# Fitting a minibinder to ribose 5-phosphate isomerase B

An exposed hydrophobic patch with charged residues around it poses an awkward chemical problem. A binder has to cover the greasy side chains without stripping water from nearby charges and leaving them unpaired. This site on bacterial ribose 5-phosphate isomerase B presented that problem to a 93-residue minibinder. All structures and outcomes here were computed, and none was measured in an experiment.

Target sequence: MAERIPIASDHAGYELKQHLSRALRELGYEVEDLGTNSPASTDYPDYAHPLAEKVESGEVKRGVLLCGTGLGMSYAANRHPGVRAAVAWAPEIAALARQHNDANVLVLPARFVSEEDGVQILKTWLETPFEGGRHQKRVDKIEASGHEHSGDK

Starting binder: SEAIERIREVLEKYLSPEALEAAIKALELAEKRVLAGEKLNKKKIEKNGIEFKVVGERYPEGIELAVIFKHDNRYFMISYFDGRVKLLIVDLN

Co-folded model of the target and the binder:
């Protein structure tokens, strides 16, 4: 059974998203394209949040987001508990995000990444395991820090 | 230009003088071409042993210039648009 990978973009990432969707299918993945569906101007949170919800709930293991710089998509996605979105514009960046930070959402800055580089980054991200160990302890702290509000009395 | 000067102010905090001048020369070449009407897509420019990939375009709000490069085991992304500079650094060390 093929792994299902959701993919979404705003208008700036639309063309790269179409290319990467084809690449994912060629690699044997089932692709769930959550939009946008045209190059017409859109608001990136409308696409980031539905994808992040699928990762947050455990419906899917991981997903791909694209926008101009990647920053907006990463901000919106990282509002979701358990989602670790990482902006990557080179394979080494994607590898590091996987190895050290267990990134489960890849964010591609379509303004700066070619179709060829995008495929390379995507493949690296898909194939690179999380290293665990000391990195697991640090990642676990992402969710743990919310208990010390003085108003809990 | 204003774009180049604002980018310089940000990058000088992170780069040696030699690497900074390489980045600025690459961006000046890119700006000249964009002002002449060219839209730059992933233009490779090499200066002082550093490879820069540059994007640039005119918009109604003004010129956009941006570059990615790797130097001293760090990945940089810096962009300028509409008076704002954005910087991302990924340190591989």
């Amino acid at each position: 059974m093929a792994e299902r990978i959701p993919i979404a973009s705003d208008h700036a990432g639309y063309e790269l998203k179409q290319h990467l969707s084809r690449a994912l299918r060629e690699l044997g993945y089932e692709v769930e394209d959550l939009g946008t569906n045209s190059p017409a101007s859109t608001d990136y949170p409308d696409y980031a949040h539905p994808l992040a919800e699928k990762v947050e709930s455990g419906e899917v293991k991981r997903g791909v987001l694209l926008c101009g710089t990647g920053l907006g998509m990463s901000y919106a996605a990282n509002r979701h508990p358990g989602v670790r979105a990482a902006v990557a514009w080179a394979p080494e960046i994607a590898a590091l995000a996987r190895q050290h930070n267990d990134a489960n959402v890849l964010v591609l800055p379509a303004r700066f990444v070619s179709e060829e580089d995008g495929v390379q980054i995507l493949k690296t991200w898909l194939e690179t395991p999380f290293e665990g160990g000391r990195h697991q302890k640090r990642v676990d702290k992402i969710e743990a820090s919310g208990h010390e509000h003085s108003g809990d009395k | 230009s204003e774009a180049i000067e604002r980018i310089r102010e940000v990058l000088e905090k992170y780069l040696s003088p030699e690497a900074l001048e390489a980045a600025i020369k690459a961006l000046e070449l890119a700006e000249k071409r964009v002002l002449a009407g060219e839209k730059l897509n992933k233009k490779k420019i090499e200066k002082n042993g550093i490879e820069f990939k540059v994007v640039g375009e005119r918009y109604p709000e003004g010129i956009e210039l941006a570059v990615i490069f790797k130097h001293d085991n760090r990945y940089f992304m810096i962009s300028y648009f509409d008076g704002r500079v954005k910087l991302l650094i990924v340190d591989l060390n």

The starting binder laid a beta sheet across the target's Trp89 and Phe112, with its own Ile68 and Met77 against the aromatic rings. Around them, binder Lys53, Glu64 and Lys70 formed salt bridges with target Asp117, Arg111 and Glu92, respectively. Each variant was made from the best design so far, called the baseline, and compared with it. All mutations were in the binder.

## 1. Leu92 to His

Changing Leu92 to His made the design more likely to bind, by the model. In this loop, leucine had rested against target Glu92, whereas histidine only grazed target Leu96 and His100. Elsewhere, binder Met77 gained packing on target Thr69 and Leu71, and binder Lys86 also reached Leu71. The benefit may therefore have come from a shift in how the sheet sat. His92 was carried forward.

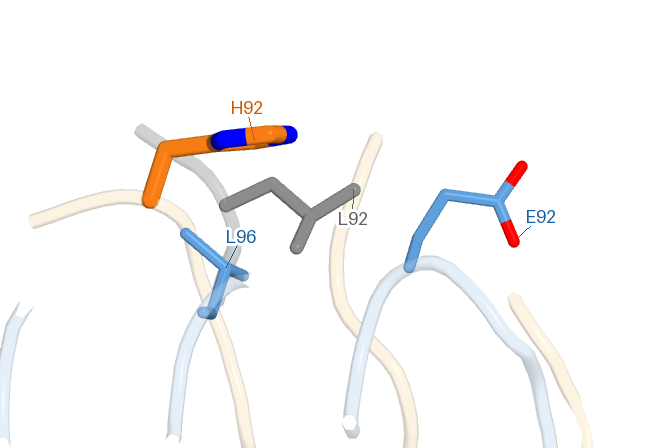
Leu92 to His near target Glu92 and Leu96, with the old side chain in gray, the new one in orange and target residues in blue. Only one of the repeated predictions is pictured each time, with dashes for its possible hydrogen bonds; the text follows the consensus of the predictions, so the two can differ.

## 2. Lys42 to Gly and Ser79 to Glu

With Lys42 changed to Gly and Ser79 to Glu, the predicted likelihood of binding rose. On strand 1, Lys42 had packed against target Arg111, Phe112 and Val113 and hydrogen-bonded to the Val113 backbone. Glycine kept only the existing backbone-to-backbone hydrogen bond with Arg111.

On strand 4, Ser79 had scarcely reached target Leu71, while the longer glutamate lay against target Thr69 and hydrogen-bonded to it. Either mutation could have supplied the gain, and both entered the baseline.

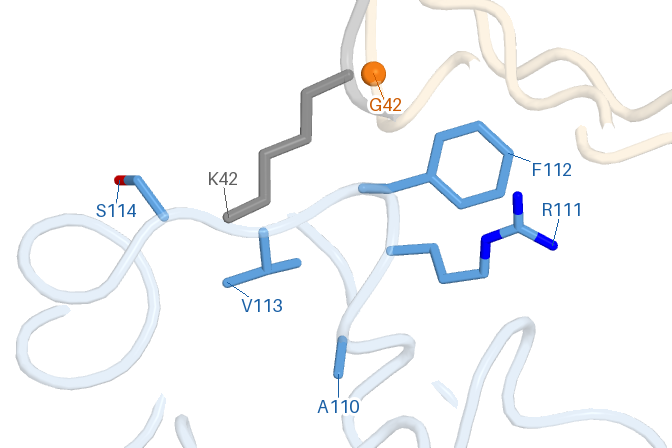
Lys42 to Gly beside the target stretch from Ala110 to Ser114.

## 3. Met77 to Leu

Replacing Met77 with Leu left the design about as likely to bind in the model. From strand 4, methionine had spanned target Thr69, Leu71, Trp89, Pro109 and Phe112, but the shorter leucine reached only Leu71 and Trp89. Binder Lys53 gained a salt bridge to target Asp117, while binder His92 lost a hydrogen bond it had by then formed with target Glu92. Leucine apparently preserved enough hydrophobic cover, though the baseline kept methionine.

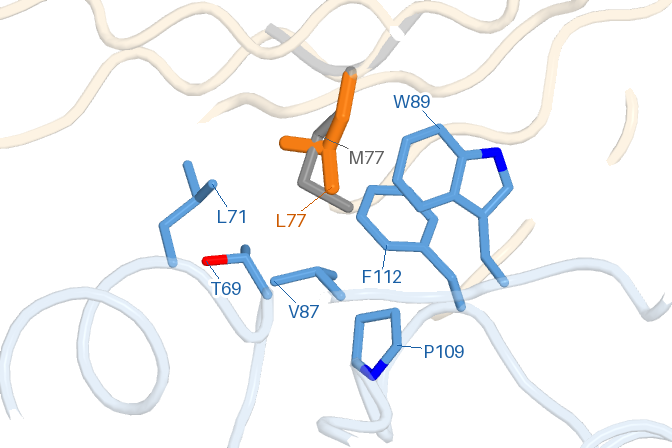
Met77 to Leu among target Thr69, Leu71, Trp89, Pro109 and Phe112.

## 4. Arg84 to Gln, Lys86 to Leu and Asn93 to Asp

The combination of Arg84 to Gln, Lys86 to Leu and Asn93 to Asp was predicted to be less likely to bind. On strand 5, position 84 had no lasting target contact before or after, and Leu86 lay against target Leu71 and Tyr75 just as lysine had. Asp93, at the binder's end, brushed target His100. These contacts did not explain the decline. Each mutation made the binder more negative, which may have mattered, and none was kept.

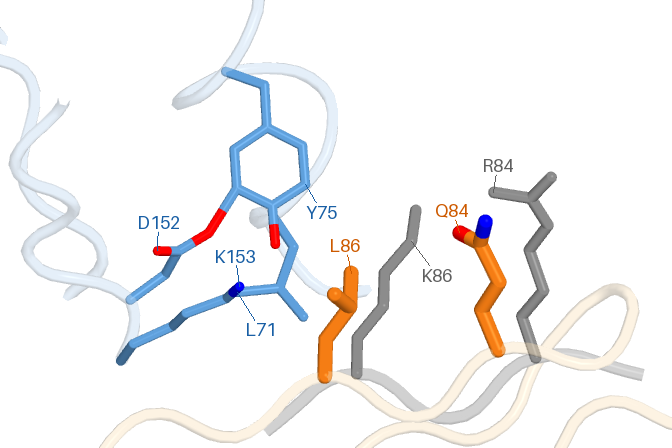
Lys86 to Leu and Arg84 to Gln, with target Leu71, Tyr75, Asp152 and Lys153.

## 5. Glu64 to Ala and Phe76 to Asp

Mutating Glu64 to Ala and Phe76 to Asp made binding far less likely, according to the model. Alanine on strand 3 could not maintain the salt bridge from Glu64 to target Arg111. Position 76 only skimmed target Trp89 with either side chain, but swapping an aromatic ring for a charged residue that is poorly suited to strands may have destabilized the binder itself. The two effects could not be separated, and the baseline stood.

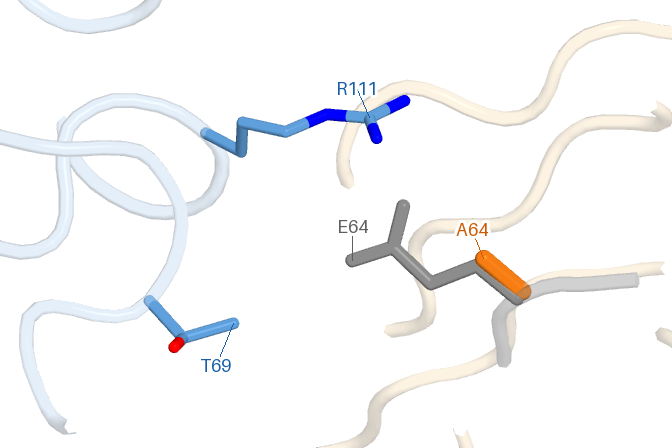
Glu64 to Ala, shown with target Thr69 and Arg111.

## 6. Glu79 to His

Glu79 to His made no real difference to the predicted chance of binding. Histidine gave up the hydrogen bond to target Thr69 but packed against Thr69 and Leu71, while binder Lys86 lost its contact with Leu71. That hydrogen bond seemed dispensable, or at least replaceable by packing. Glu79 stayed.

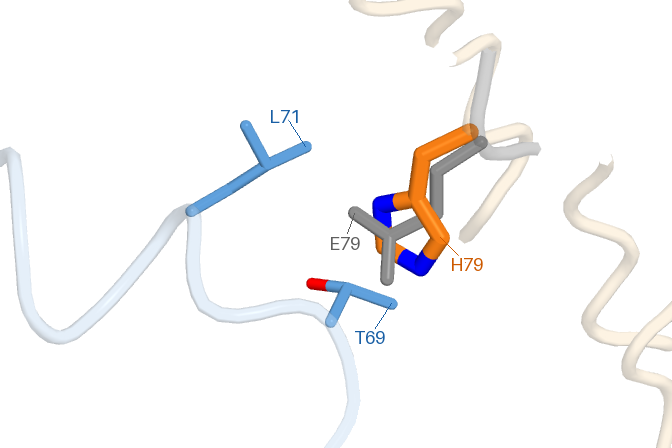
Glu79 to His next to target Thr69 and Leu71.

## 7. Lys43 to Glu and Met77 to Leu

A variant pairing Lys43 to Glu with Met77 to Leu was, by the model, about as likely to bind as the baseline. Position 43 on strand 1 made no sustained target contact with either charge. Leu77 touched target Leu71, Trp89 and this time Phe112, but fell short of Thr69 and Pro109. This again suggested that a shorter hydrophobic side chain could serve here. Neither mutation was adopted from this variant.

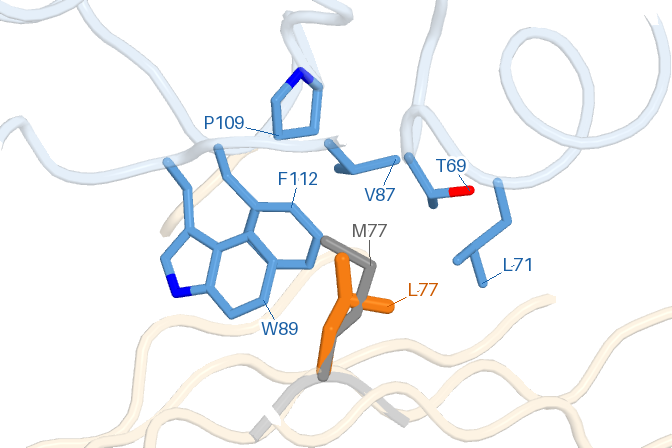
Met77 to Leu, with target Leu71, Trp89, Phe112 and their neighbors.

## 8. Lys47 to Val, Glu79 to Ser and Asn93 to His

The modelled likelihood of binding held steady when Lys47 went to Val, Glu79 to Ser and Asn93 to His. Binder positions 47 and 93 had no persistent target contact in either form. Serine lost the hydrogen bond and packing with target Thr69, leaving a glancing touch on Leu71. This hinted that Gly42 had mattered more than Glu79 in variant 2, although the accompanying mutations left that uncertain. The baseline was unchanged.

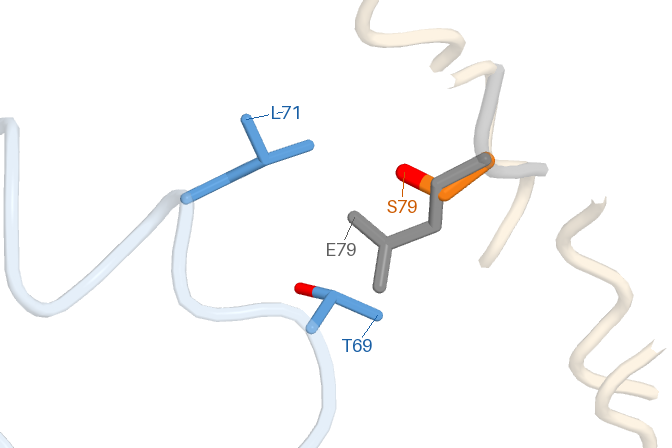
Glu79 to Ser near target Thr69 and Leu71.

## 9. Asn41 to Val and Lys86 to Pro

Asn41 to Val with Lys86 to Pro gave a design that the model found far less likely to bind. Valine lost the hydrogen bond from Asn41 to target Arg111. Proline still met target Leu71 but no longer target Tyr75, and binder Glu79 came away from target Thr69. Proline also lacks the backbone NH used in strand pairing, so it may have distorted strand 5. Either mutation could have been responsible, and both were dropped.

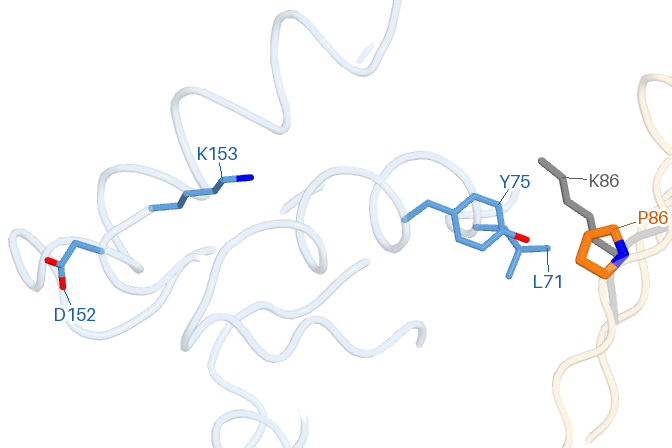
Lys86 to Pro, with target Leu71, Tyr75, Asp152 and Lys153.

## 10. Met77 to Asp

When Met77 became Asp, binding became far less likely in the prediction. Aspartate retained contact with target Leu71 and Trp89 but lost Thr69, Pro109 and Phe112, and binder His92 lost its hydrogen bond to target Glu92.

Leucine had given up the same contacts in variant 3 at no evident cost. The probable difference was chemical: burying a carboxylate against hydrophobic side chains takes away its water and offers no partner in return. Met77 remained.

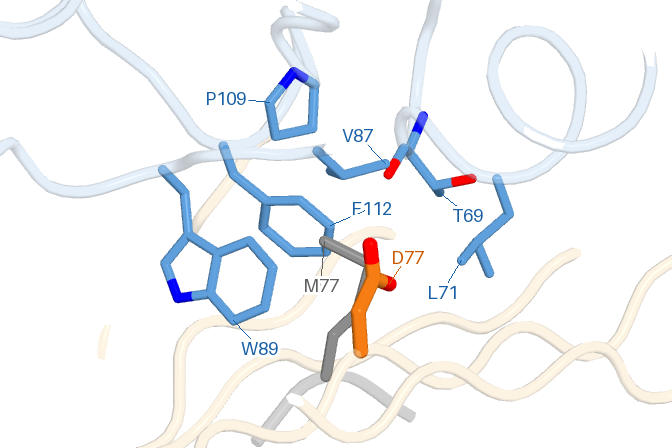
Met77 to Asp among target Thr69, Leu71, Trp89, Pro109 and Phe112.

## 11. Val67 to Arg, Leu88 to Tyr and Asp91 to Thr

Together, Val67 to Arg, Leu88 to Tyr and Asp91 to Thr sharply lowered the computed likelihood of binding. In the baseline, Leu88 on strand 5 had nestled against target Leu71, Val87 and Trp89, while Val67 and Asp91 only grazed target Phe112 and Leu96, respectively. The model could not place this variant reliably, so its contacts were unknown. Tyrosine may have crowded the interface, or arginine may have upset the fold. The variant was set aside.

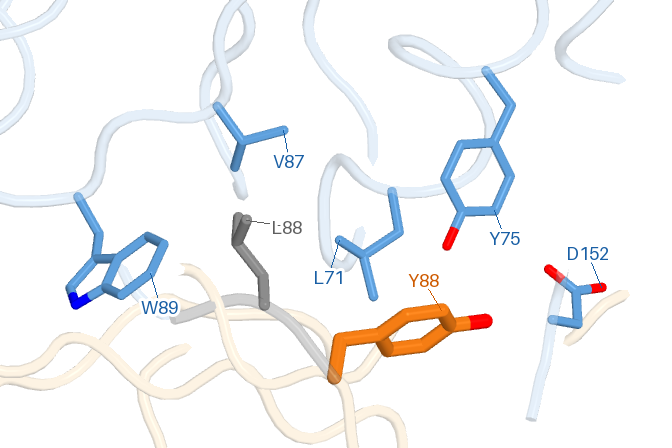
Leu88 to Tyr near target Leu71, Val87 and Trp89, with the variant superimposed on the baseline's pose.

## 12. Met77 to Tyr, Lys86 to Ser and Asn93 to His

The model rated a variant carrying Met77 to Tyr, Lys86 to Ser and Asn93 to His as less likely to bind. Tyrosine kept most of methionine's packing and hydrogen-bonded to the target's Thr69 backbone, but lost Pro109. Serine barely reached target Leu71 and left target Tyr75, while His93 brushed target His100.

Binder Lys53 gained a salt bridge to target Asp117 as binder Lys70 lost its bridge to target Glu92. The new polar contacts apparently did not offset the losses, and nothing was carried forward.

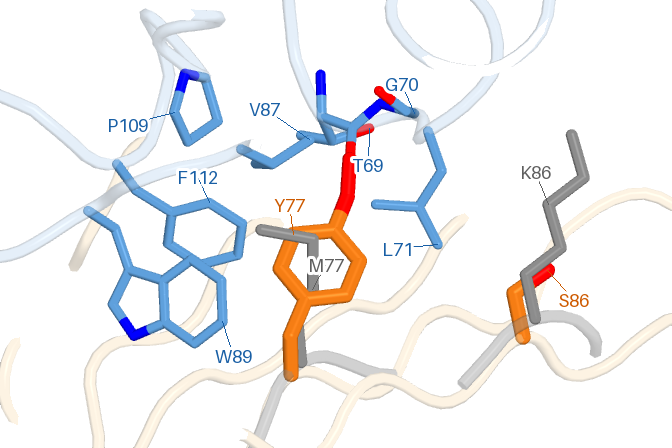
Met77 to Tyr and Lys86 to Ser, with target Thr69, Leu71, Trp89, Pro109 and Phe112.

## 13. Val55 to Ile and Tyr75 to Phe

After Val55 to Ile and Tyr75 to Phe, binding was predicted to be neither more nor less likely. Isoleucine on strand 2 sat against target Arg111 and Phe112 as valine had. Phenylalanine preserved the ring's packing on target Trp89, Glu92 and Ile93 but lost the hydrogen bond to Glu92. Binder Glu79 also lost its hydrogen bond to target Thr69. The ring at binder position 75 seemed to matter more than its hydroxyl. The baseline was retained.

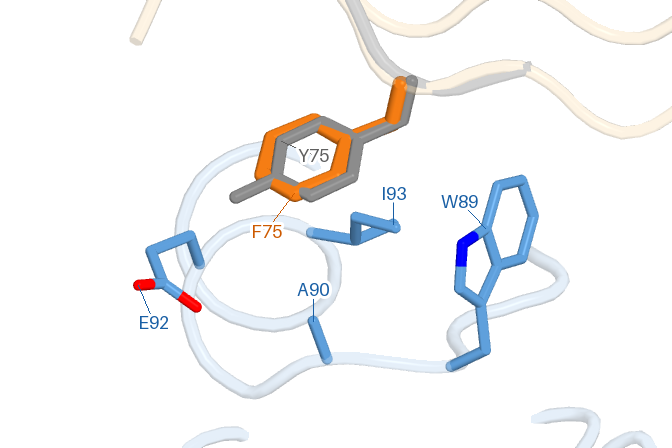
Binder Tyr75 to Phe beside target Trp89, Ala90, Glu92 and Ile93.

## 14. Val54 to Ala

Trimming Val54 to Ala left the modelled chance of binding essentially level. This strand 2 residue made only marginal contact with target Phe112 in either form, so there was probably little to lose. Val54 was kept.

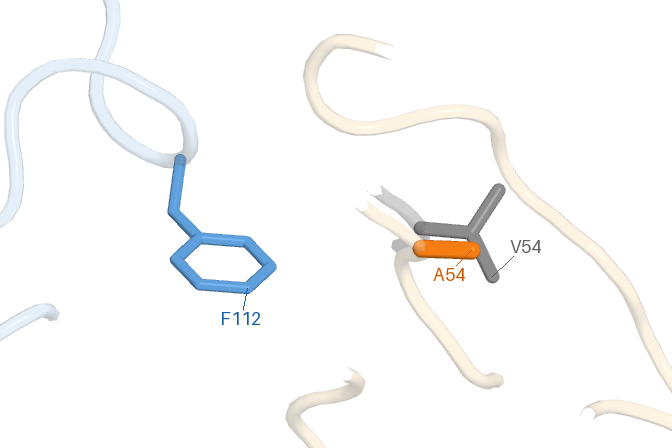
Val54 to Ala near target Phe112.

## 15. Lys43 to Glu, Ile78 to Val and His92 to Leu

Combining Lys43 to Glu, Ile78 to Val and His92 to Leu produced a design more likely to bind, by the model. Positions 43 and 78 made no stable target contact before or after. Leu92 kept the packing on target Glu92 and gave up histidine's hydrogen bond to it.

The contacts offered no clear reason for the gain. Histidine had been favored in variant 1, so either the preference at position 92 depended on the surrounding sequence or the other mutations outweighed its reversal. All three were carried forward.

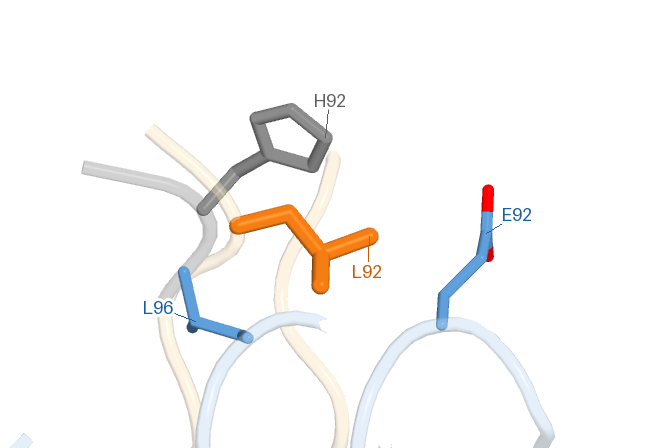
His92 to Leu, with target Glu92 and Leu96.

## The final design and what this target wants

Variant 15 was the best overall, and the model rated it far more likely to bind than the start. Its net mutations were Lys42 to Gly, Lys43 to Glu, Ile78 to Val and Ser79 to Glu.

Final binder: SEAIERIREVLEKYLSPEALEAAIKALELAEKRVLAGEKLNGEKIEKNGIEFKVVGERYPEGIELAVIFKHDNRYFMVEYFDGRVKLLIVDLN

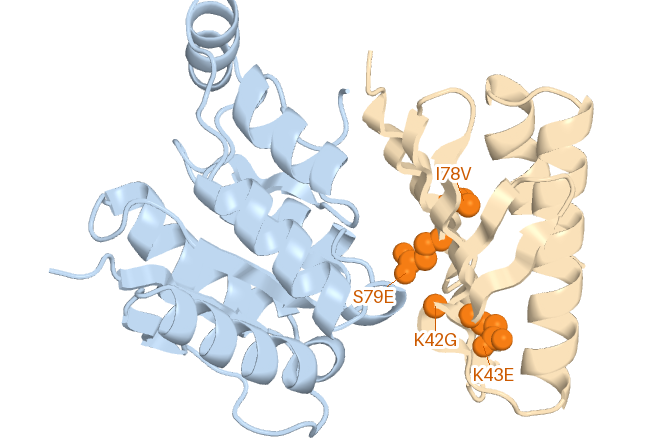
The final complex, with the target in pale blue, the binder in pale orange and side chains that differ from the start as orange spheres.

The predictions favored a hydrophobic sheet face over target Leu71, Trp89, Ile93 and Phe112, supplied by binder Val55, Ala66, Ile68, Tyr75, Met77, Leu88 and Val90. The clearest evidence came from position 77, where methionine and leucine both served and aspartate did not. Isoleucine at 55 and phenylalanine at 75 were also tolerated.

Around that center, the favored design gave the target's charges partners. Binder Glu57 and Glu64 formed salt bridges with target Arg111, which also hydrogen-bonded to binder Asn41 and the backbones of Leu40 and Gly42. Binder Lys53 and Lys70 paired with target Asp117 and Glu92, and the long side chain of binder Lys86 lay across target Leu71 and Tyr75. Binder position 79 was permissive, and Glu79 was not among the final interface contacts.

Above all, the predictions argued against burying an acidic side chain in the hydrophobic center. More tentatively, since these mutations came in groups, they favored keeping Lys86, Leu88 and the partners of target Arg111, leaving proline out of the strands, and avoiding charged replacements for the sheet's hydrophobic residues.